The target is bacterial steroid delta-isomerase: MTAIDPATASALDPATIVQRQLDAYNARDLDALLATYALDARQFAHPATLLASGAADLRARMAQRFAEPNLHARLLQRVVMGNIVIDHEEVTRTFPEGAGRVDMVVIYEVVDGKIQSASAQVSNQRLDAA

The starting binder is a nanobody, numbered sequentially rather than by an antibody scheme: EVQLVESGGGVVQPGGSLRLSCAASGFTIGLYALYWYRQAAGIERELIASIDDDGLTNYVDSVKGRFTISRDNSENTMYLQMNSLRAEDTGLYYCAAASYANLRPKGVKIDYWGQGTLVTVSS

Backbone model:
């Protein structure tokens, strides 16, 4: 008797794809990160400010982000609604003003097993004590 | 060959509006934190607004609610919409960019400065 593995059936579900993107981000694995995005995917500052469009643009933006010391996104909460995944994160960053943290909410639209868009609201920048 | 070029300055009456532009060449603004500074005659250049690479904005109290910083990465251009202008807003306005590749633990290090555009608010 062979049961279909629920993990195999869920491999392409939106939450799995977004988790794979988050893991790649925290591993600073640019190729793995880009593999989770559609070739024509777009990133936005909420609601509609375009930050990056297409694979080359995403690669350049993420390559610079991955050069930061101490980069890490800690997932606080995830909501899944059909093909929409919403992640609430605390992100450790190094800003020109110094090392610190931000709060992020990212809304991912997953289409055909790839992130088609990511729209983020960033707030509460706080610098770490020296 | 890197340049930041401001435009849109001019003479305006109190209560009026101006929109400043800062066009970048020789680098991609999408990878930078961007800033507007203002310098009145005889005074140090002061930071008035910032927008980071994720679109997070910050303003000094004297311009909050009147000025709006924005960026258009596809046009490699930053903007400052200035409304309800006052005589004390008169000065040279500079755009500036700071790279995340040259990050510092403390303080802002500006990598590129514009030449400035003059805003005169006169009654």
């Amino acid at each position: 008797m062979t049961a279909i593995d629920p993990a195999t059936a869920s491999a392409l579900d939106p939450a799995t794809i977004v988790q794979r993107q988050l893991d790649a981000y925290n591993a600073r694995d640019l190729d793995a990160l880009l593999a989770t995005y559609a070739l024509d995917a777009r990133q936005f500052a909420h609601p509609a400010t375009l930050l990056a469009s297409g694979a080359a643009d995403l690669r350049a933006r993420m390559a610079q982000r991955f050069a930061e010391p101490n980069l890490h996104a800690r997932l606080l909460q995830r909501v899944v609604m059909g093909n929409i995944v919403i992640d609430h994160e605390e992100v450790t960053r190094t800003f020109p003003e110094g090392a610190g943290r931000v709060d992020m909410v990212v809304i991912y639209e997953v289409v055909d097993g790839k992130i088609q868009s990511a729209s983020a609201q960033v707030s509460n920048q706080r610098l770490d004590a020296a | 060959e890197v340049q930041l070029v401001e435009s849109g300055g001019g003479v305006v009456q109190p209560g009026g509006s101006l929109r400043l532009s800062c066009a970048a060449s020789g680098f991609t603004i999408g990878l930078y934190a961007l800033y507007w500074y203002r310098q009145a005659a005889g005074i140090e250049r002061e930071l008035i607004a910032s927008i980071d690479d994720d679109g997070l904005t910050n303003y000094v109290d004297s311009v909050k609610g009147r000025f709006t910083i924005s960026r258009d990465n596809s046009e490699n251009t930053m903007y400052l919409q200035m409304n309800s202008l006052r005589a004390e807003d008169t000065g040279l306005y500079y755009c500036a960019a700071a790279s995340y590749a040259n990050l510092r633990p403390k303080g802002v290090k500006i990598d590129y400065w514009g030449q400035g555009t003059l805003v005169t608010v006169s009654s």

All structures and binding changes described here are computed predictions, not experimental observations.

## Mutant 1: D52W

D52, in the binder's CDR2 loop, has no stable contact with the target. What happens when it becomes tryptophan?

Predicted affinity rises, and D52W becomes the current lead. W52 lies against target R65, E68, R93, T94 and F95. Binder P105 gains contact with target T94, while binder D54 loses its salt bridge to target R65 and binder L56 leaves target Q125. The large ring probably fills space that aspartate cannot reach.

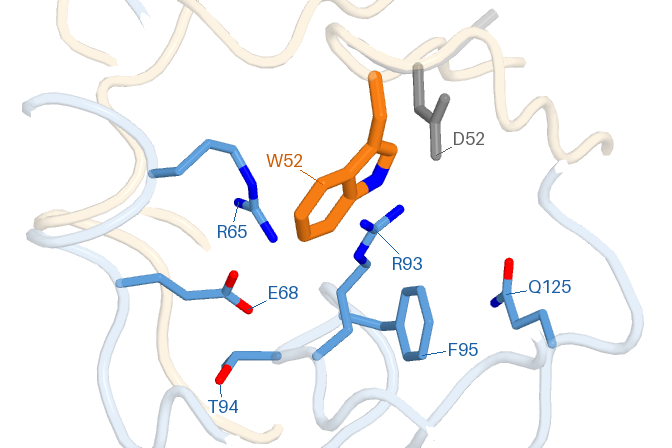
D52W, with the old side chain in gray, the new one in orange, and target R65, E68, R93, T94, F95 and Q125 in blue. Each close-up shows one of several predicted models, with close polar atoms joined by dashes; the text counts only contacts that most of the models share.

## Mutant 2: T57L

Binder T57, also in CDR2, likewise lacks a steady partner. How does leucine fare here?

The mutant ranks about level with the current lead and is not kept. L57 finds no lasting contact either, which suggests that added hydrophobic bulk is worth little unless it reaches the target.

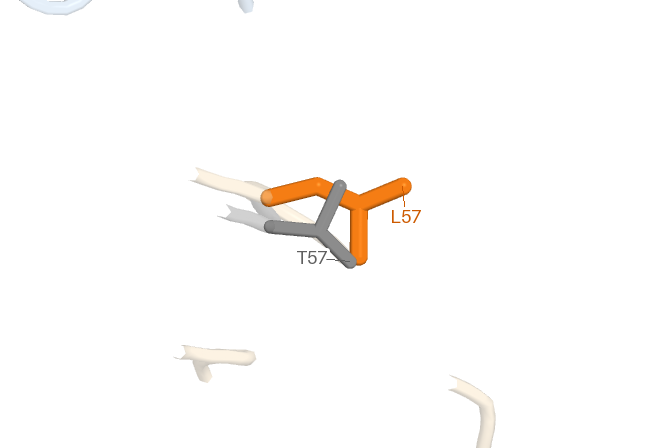
T57L, with no target residue close enough to be drawn.

## Mutant 3: Y35I

Y35, in the binder's CDR1, rests against target P96. What does swapping it for isoleucine do?

The calculation disfavors the swap, so Y35 stays. I35 still meets target P96, and binder L47 and S50 pick up target E97. However, binder W52 and L103 both lose target E68, and binder P105 loses target T94. The tyrosine may help position the surrounding loops.

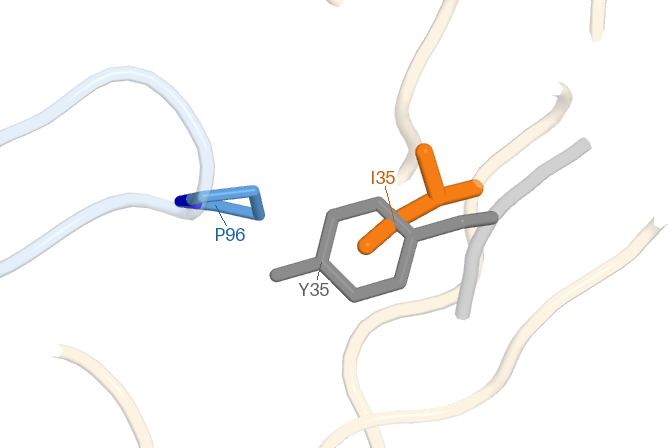
Y35I beside target P96.

## Mutant 4: R104K

R104, in the binder's CDR3, only grazes target T94, F95 and P96. Does it matter if lysine carries the positive charge instead?

Predicted affinity is essentially unchanged, and the current lead stands. K104 brushes target T94 and F95, while a few contacts elsewhere come and go. Arginine's guanidinium group seems to have no special role here.

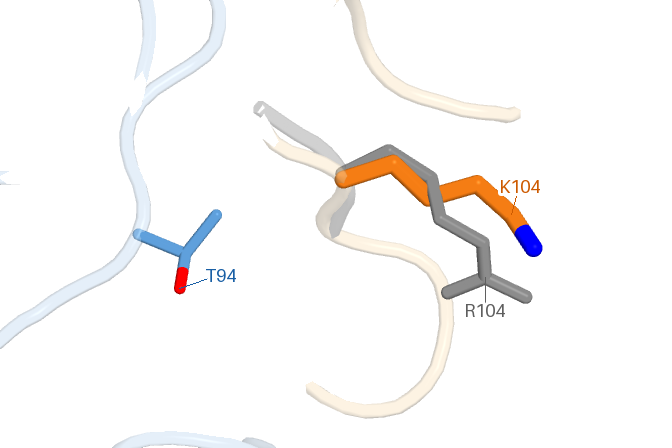
R104K beside target T94.

## Mutant 5: D53T and N58R

In CDR2, binder D53 forms a salt bridge with target R61, and binder N58 leans on target Q125. What follows from making D53T and N58R together?

The double mutant is a better predicted binder and becomes the current lead. T53 gives up the salt bridge and only skims target L51 and R61. R58 lies along target F95 and E97, forming a salt bridge with E97 and a hydrogen bond with target Q125, which also bonds to the backbone of binder T57. Binder W52 trades target R65, E68 and R93 for P96. Arginine's reach and charge plausibly explain the gain, but this mutant cannot separate the two swaps.

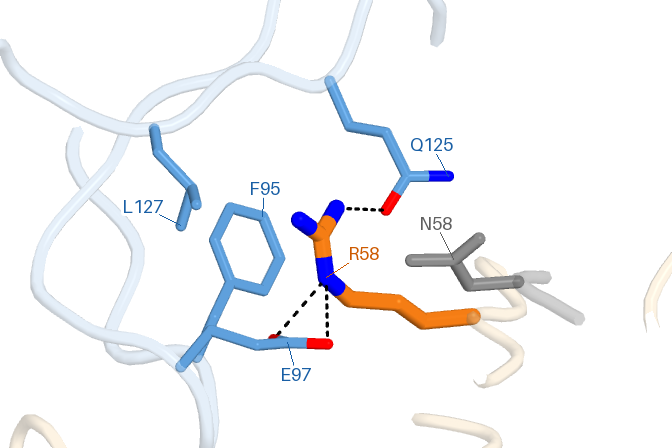
N58R with target F95, E97, Q125 and L127.

## Mutant 6: G55M

Binder G55 has no side chain and no consistent target contact. What is the effect of methionine at this CDR2 position?

G55M is predicted to strengthen binding and joins the current lead. M55 settles against target A45, and the other contacts hold. Its flexible, nonpolar side chain probably buries extra surface without disturbing its neighbors.

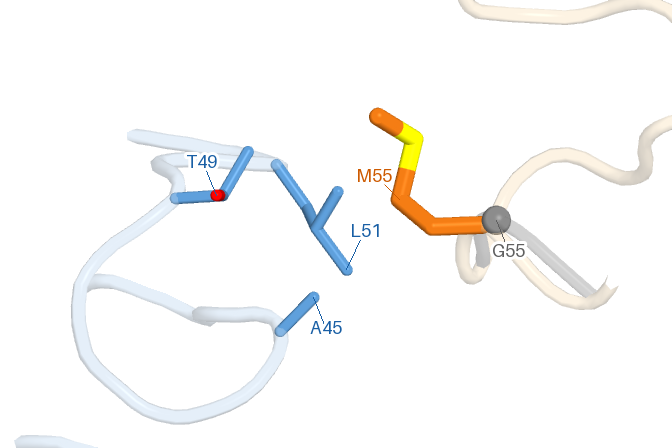
G55M with target A45, T49 and L51.

## Mutant 7: Y35D and R58S

Binder Y35 now only brushes target P96, while binder R58 engages target F95, E97 and Q125. How does a mutant with Y35D and R58S compare?

It ranks far lower and is discarded. D35 has no stable contact, and S58 scarcely reaches target Q125. The salt bridge to target E97 disappears, along with the backbone hydrogen bonds involving binder T57 and Y100. Losing arginine is a likely cause, though replacing Y35 was already costly in mutant 3 and may contribute.

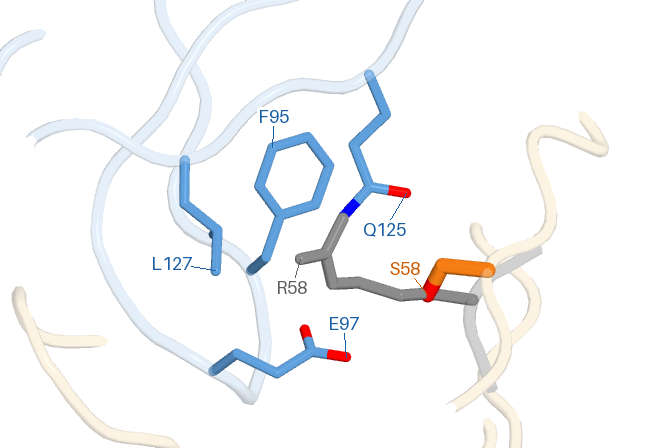
R58S with target F95, E97, Q125 and L127.

## Mutant 8: L56F

Binder L56 sits against the hydrophobic target residues F95 and V122. What happens with phenylalanine in its place?

Predicted affinity falls sharply, so L56 is retained. F56 contacts target V102, V122 and Q125 but not F95. Binder W52 trades target P96 for R93, and the backbone hydrogen bonds involving binder T53 and Y100 are lost, although binder D54 regains its salt bridge to target R65. The bulkier, rigid ring seems to fit only by shifting the rest of the interface.

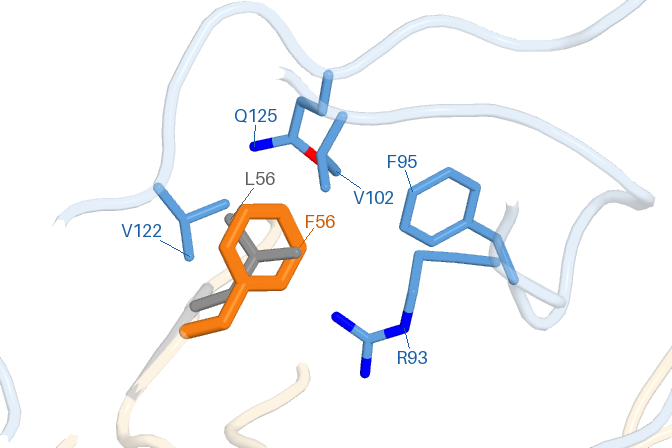
L56F with target R93, F95, V102, V122 and Q125.

## Mutant 9: R58L

Binder R58 combines packing against target F95 with a salt bridge to target E97 and a hydrogen bond to target Q125. How does the purely nonpolar leucine perform?

R58L is a much poorer predicted binder and is dropped. L58 touches target F95 and Q125 but can make neither polar bond. Binder T57 also loses its backbone bond, and binder P105 leaves target G98 and A99. This single swap shows that position 58 matters and suggests that packing alone is not enough there.

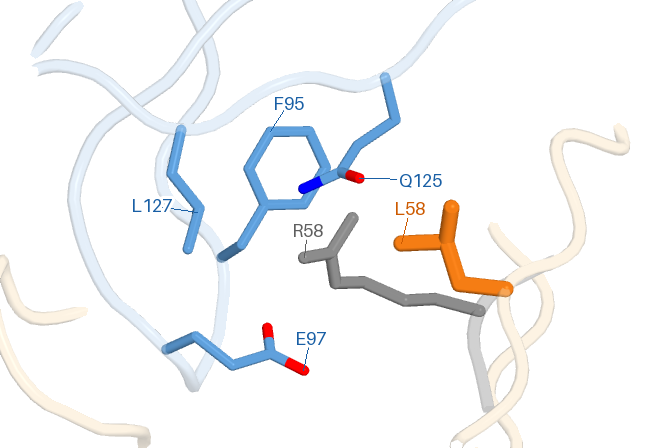
R58L with target F95, E97, Q125 and L127.

## Mutant 10: T57A and Y100N

Binder T57 bonds through its backbone to target Q125. Binder Y100, in CDR3, spreads across target Q64, R65, A67 and E68, with a backbone hydrogen bond to Q64. What do T57A and Y100N do together?

The calculation strongly disfavors the pair, and neither swap is kept. A57 preserves the backbone bond. N100 hydrogen-bonds to target Q64 and rests on it, but no longer covers the other helix residues. Packing by binder W52, L56 and R58 on target F95 to E97 also thins. The missing aromatic ring is the likelier cause, although neither swap is tested alone.

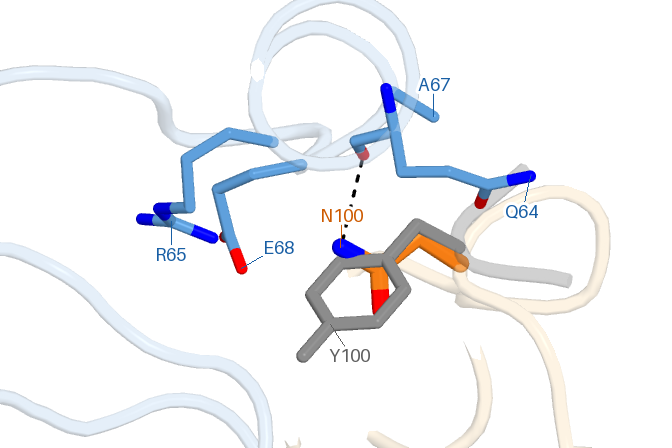
Y100N with target Q64, R65, A67 and E68.

## Mutant 11: G30A and R104H

Binder G30, in CDR1, has no regular target partner, and binder R104 lightly touches target T94 and F95. Where does a mutant with G30A and R104H rank?

It ranks about the same, leaving the current lead in place. A30 makes no steady contact, and H104 grazes target P69, T94 and F95. Binder P105 and G107 lose some contacts at no evident net cost. Both swapped positions appear peripheral.

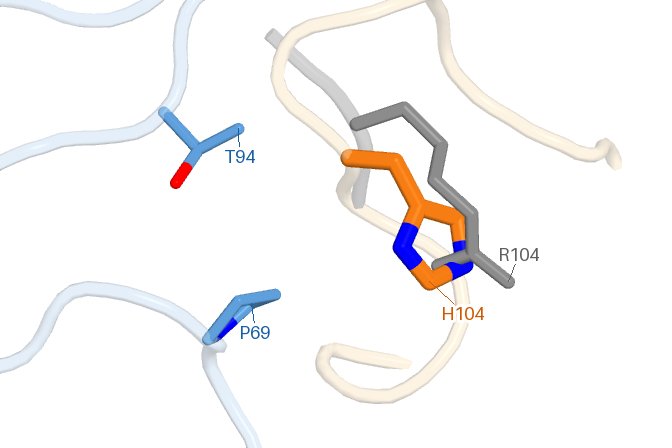
R104H with target P69 and T94.

## Mutant 12: A101D

Binder A101, in CDR3, makes glancing contact with target A67. What does aspartate do here?

A101D is predicted to weaken binding and is set aside. D101 only skims target Q64 and A67, while neighboring binder Y100 loses its backbone hydrogen bond to target Q64. That loss may explain the result, perhaps together with the cost of bringing an unpaired charge near the interface.

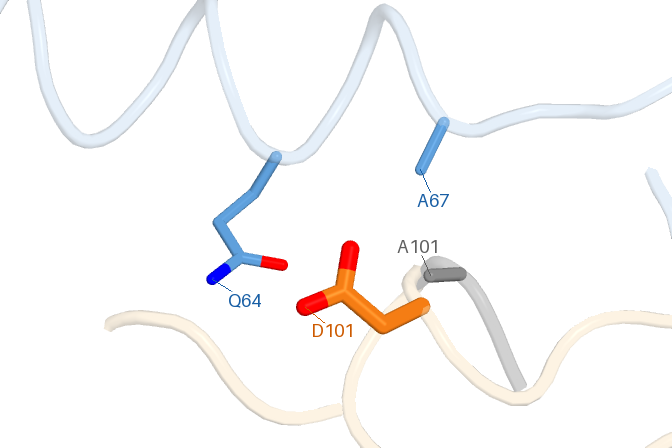
A101D with target Q64 and A67.

## Mutant 13: D54Q

Binder D54 forms a salt bridge with target R93. What happens when the longer, neutral glutamine replaces it?

The mutant ranks far lower, so D54 stays. The calculation cannot place this binder on the target reliably, so there are no new contacts to interpret. Loss of the charge pair is a reasonable but unconfirmed explanation.

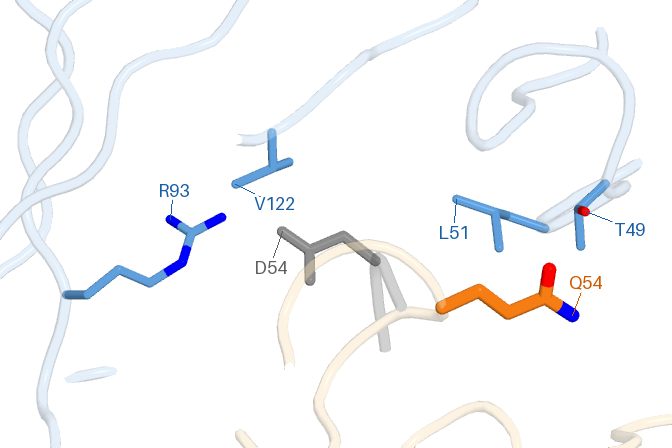
D54Q, with the mutant laid onto the earlier design's pose, near target T49, L51, R93 and V122.

## Mutant 14: S99A

Binder S99, in CDR3, just reaches target Q64. Does removing its hydroxyl with S99A make a difference?

The calculation has no clear preference, and the swap is not carried forward. A99 touches target Q64 just as lightly, and binder M55 gains contact with target L51. The hydroxyl apparently contributes little.

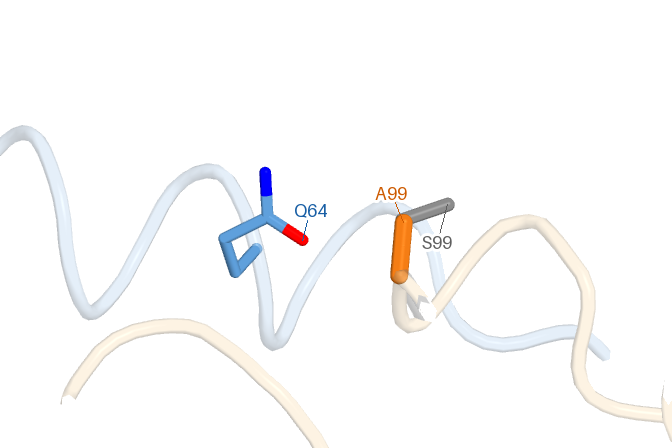
S99A beside target Q64.

## Mutant 15: R58E and A101G

Binder R58 pairs with target E97 and also contacts target F95 and Q125, while binder A101 grazes target A67. What comes of combining R58E with A101G?

Predicted affinity falls steeply, and the current lead is unchanged. E58 keeps only packing against target Q125, and G101 brushes target Q64 and A67. Binder Y100 loses its backbone bond and its contact with target E68. Glutamate probably repels target E97, and glycine may loosen CDR3, but their shares cannot be separated.

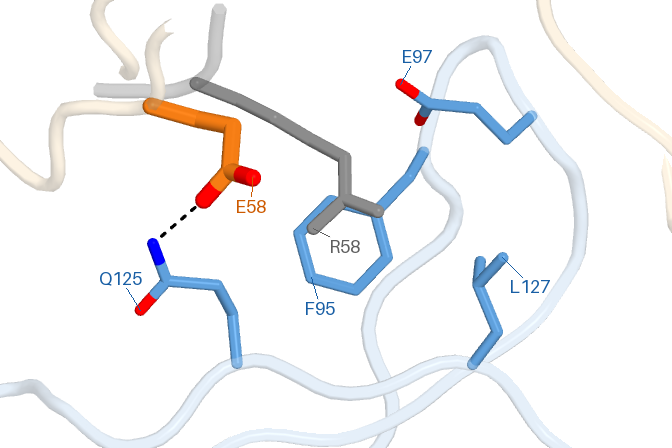
R58E with target F95, E97, Q125 and L127.

## Mutant 16: L31I and A101V

Binder L31, in CDR1, lies against target A60 and Q64, and binder A101 has only marginal contact with target A67. How do the nonpolar swaps L31I and A101V fare together?

They give a much poorer predicted binder, and neither is adopted. V101 now sits against target A67, but I31 loses target A60. Binder Y100 leaves target E68, and binder R58 loses its packing on target E97 and its hydrogen bond to target Q125. Both new side chains branch close to the backbone, so either might alter how the binder seats on the helix.

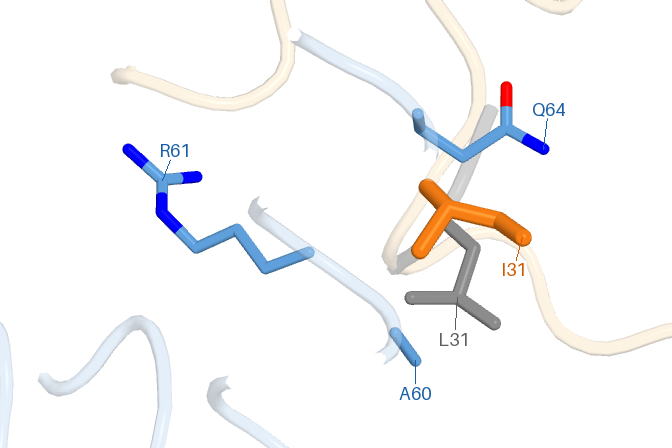
L31I with target A60, R61 and Q64.

## Mutant 17: R58Y

Binder R58 spans target F95, E97 and Q125. What is the result of swapping it for tyrosine, which offers a ring and a hydroxyl?

R58Y is predicted to weaken binding greatly and is not kept. Y58 rests only on target Q125, and binder W52, L56 and Y100 lose target P96, F95 and E68, respectively. As with the other residues tried here, the likely shortfall is the lack of a long, positively charged side chain to pair with target E97.

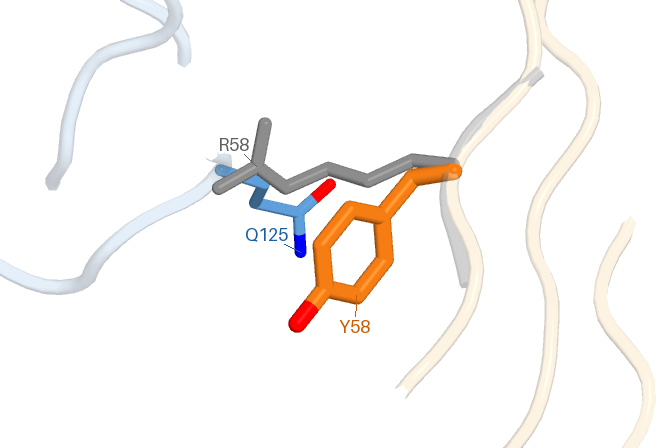
R58Y near target Q125, with the old binder laid onto the new pose.

## What the predictions favor

The best design carries D52W, D53T, G55M and N58R, and ranks far higher than the starting nanobody, with a confidently predicted interface: EVQLVESGGGVVQPGGSLRLSCAASGFTIGLYALYWYRQAAGIERELIASIWTDMLTRYVDSVKGRFTISRDNSENTMYLQMNSLRAEDTGLYYCAAASYANLRPKGVKIDYWGQGTLVTVSS

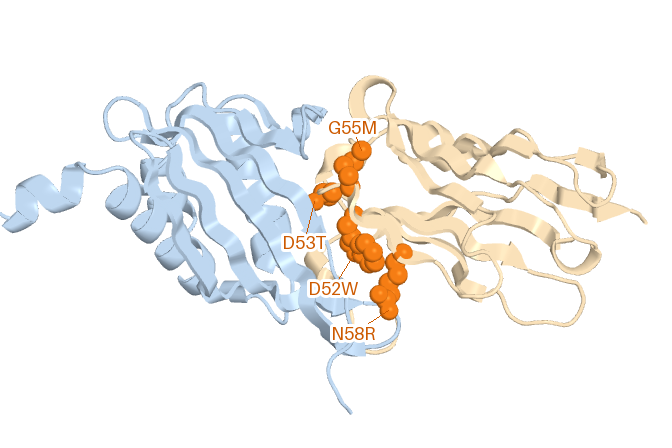
The whole final complex, with the target in pale blue, the binder in pale orange and the side chains that differ from the start as orange spheres.

The predictions favor a CDR2 that combines hydrophobic packing with matched charges. Binder position 58 does best with arginine, which reaches target F95, E97 and Q125, and position 54 with aspartate, opposite target R93. Around these, binder W52 covers target F95 and P96, binder M55 reaches target A45, and binder L56 fits against target F95 and V122. Binder T53 and T57 add backbone hydrogen bonds.

On the target helix around Q64, the favored arrangement keeps binder L31, an aromatic Y100 and a small, neutral A101, although the evidence for positions 31 and 100 comes only from double mutants. Binder L103, P105 and G107 contact the target stretch from T94 to A99, and tyrosine is preferred at binder position 35.

The calculation argues against removing either charge at binder positions 54 and 58, enlarging L56 to phenylalanine, or placing aspartate at 101. The swaps G30A, T57L, S99A, R104K and R104H, all at side chains with little or no target contact, leave predicted affinity about where it is.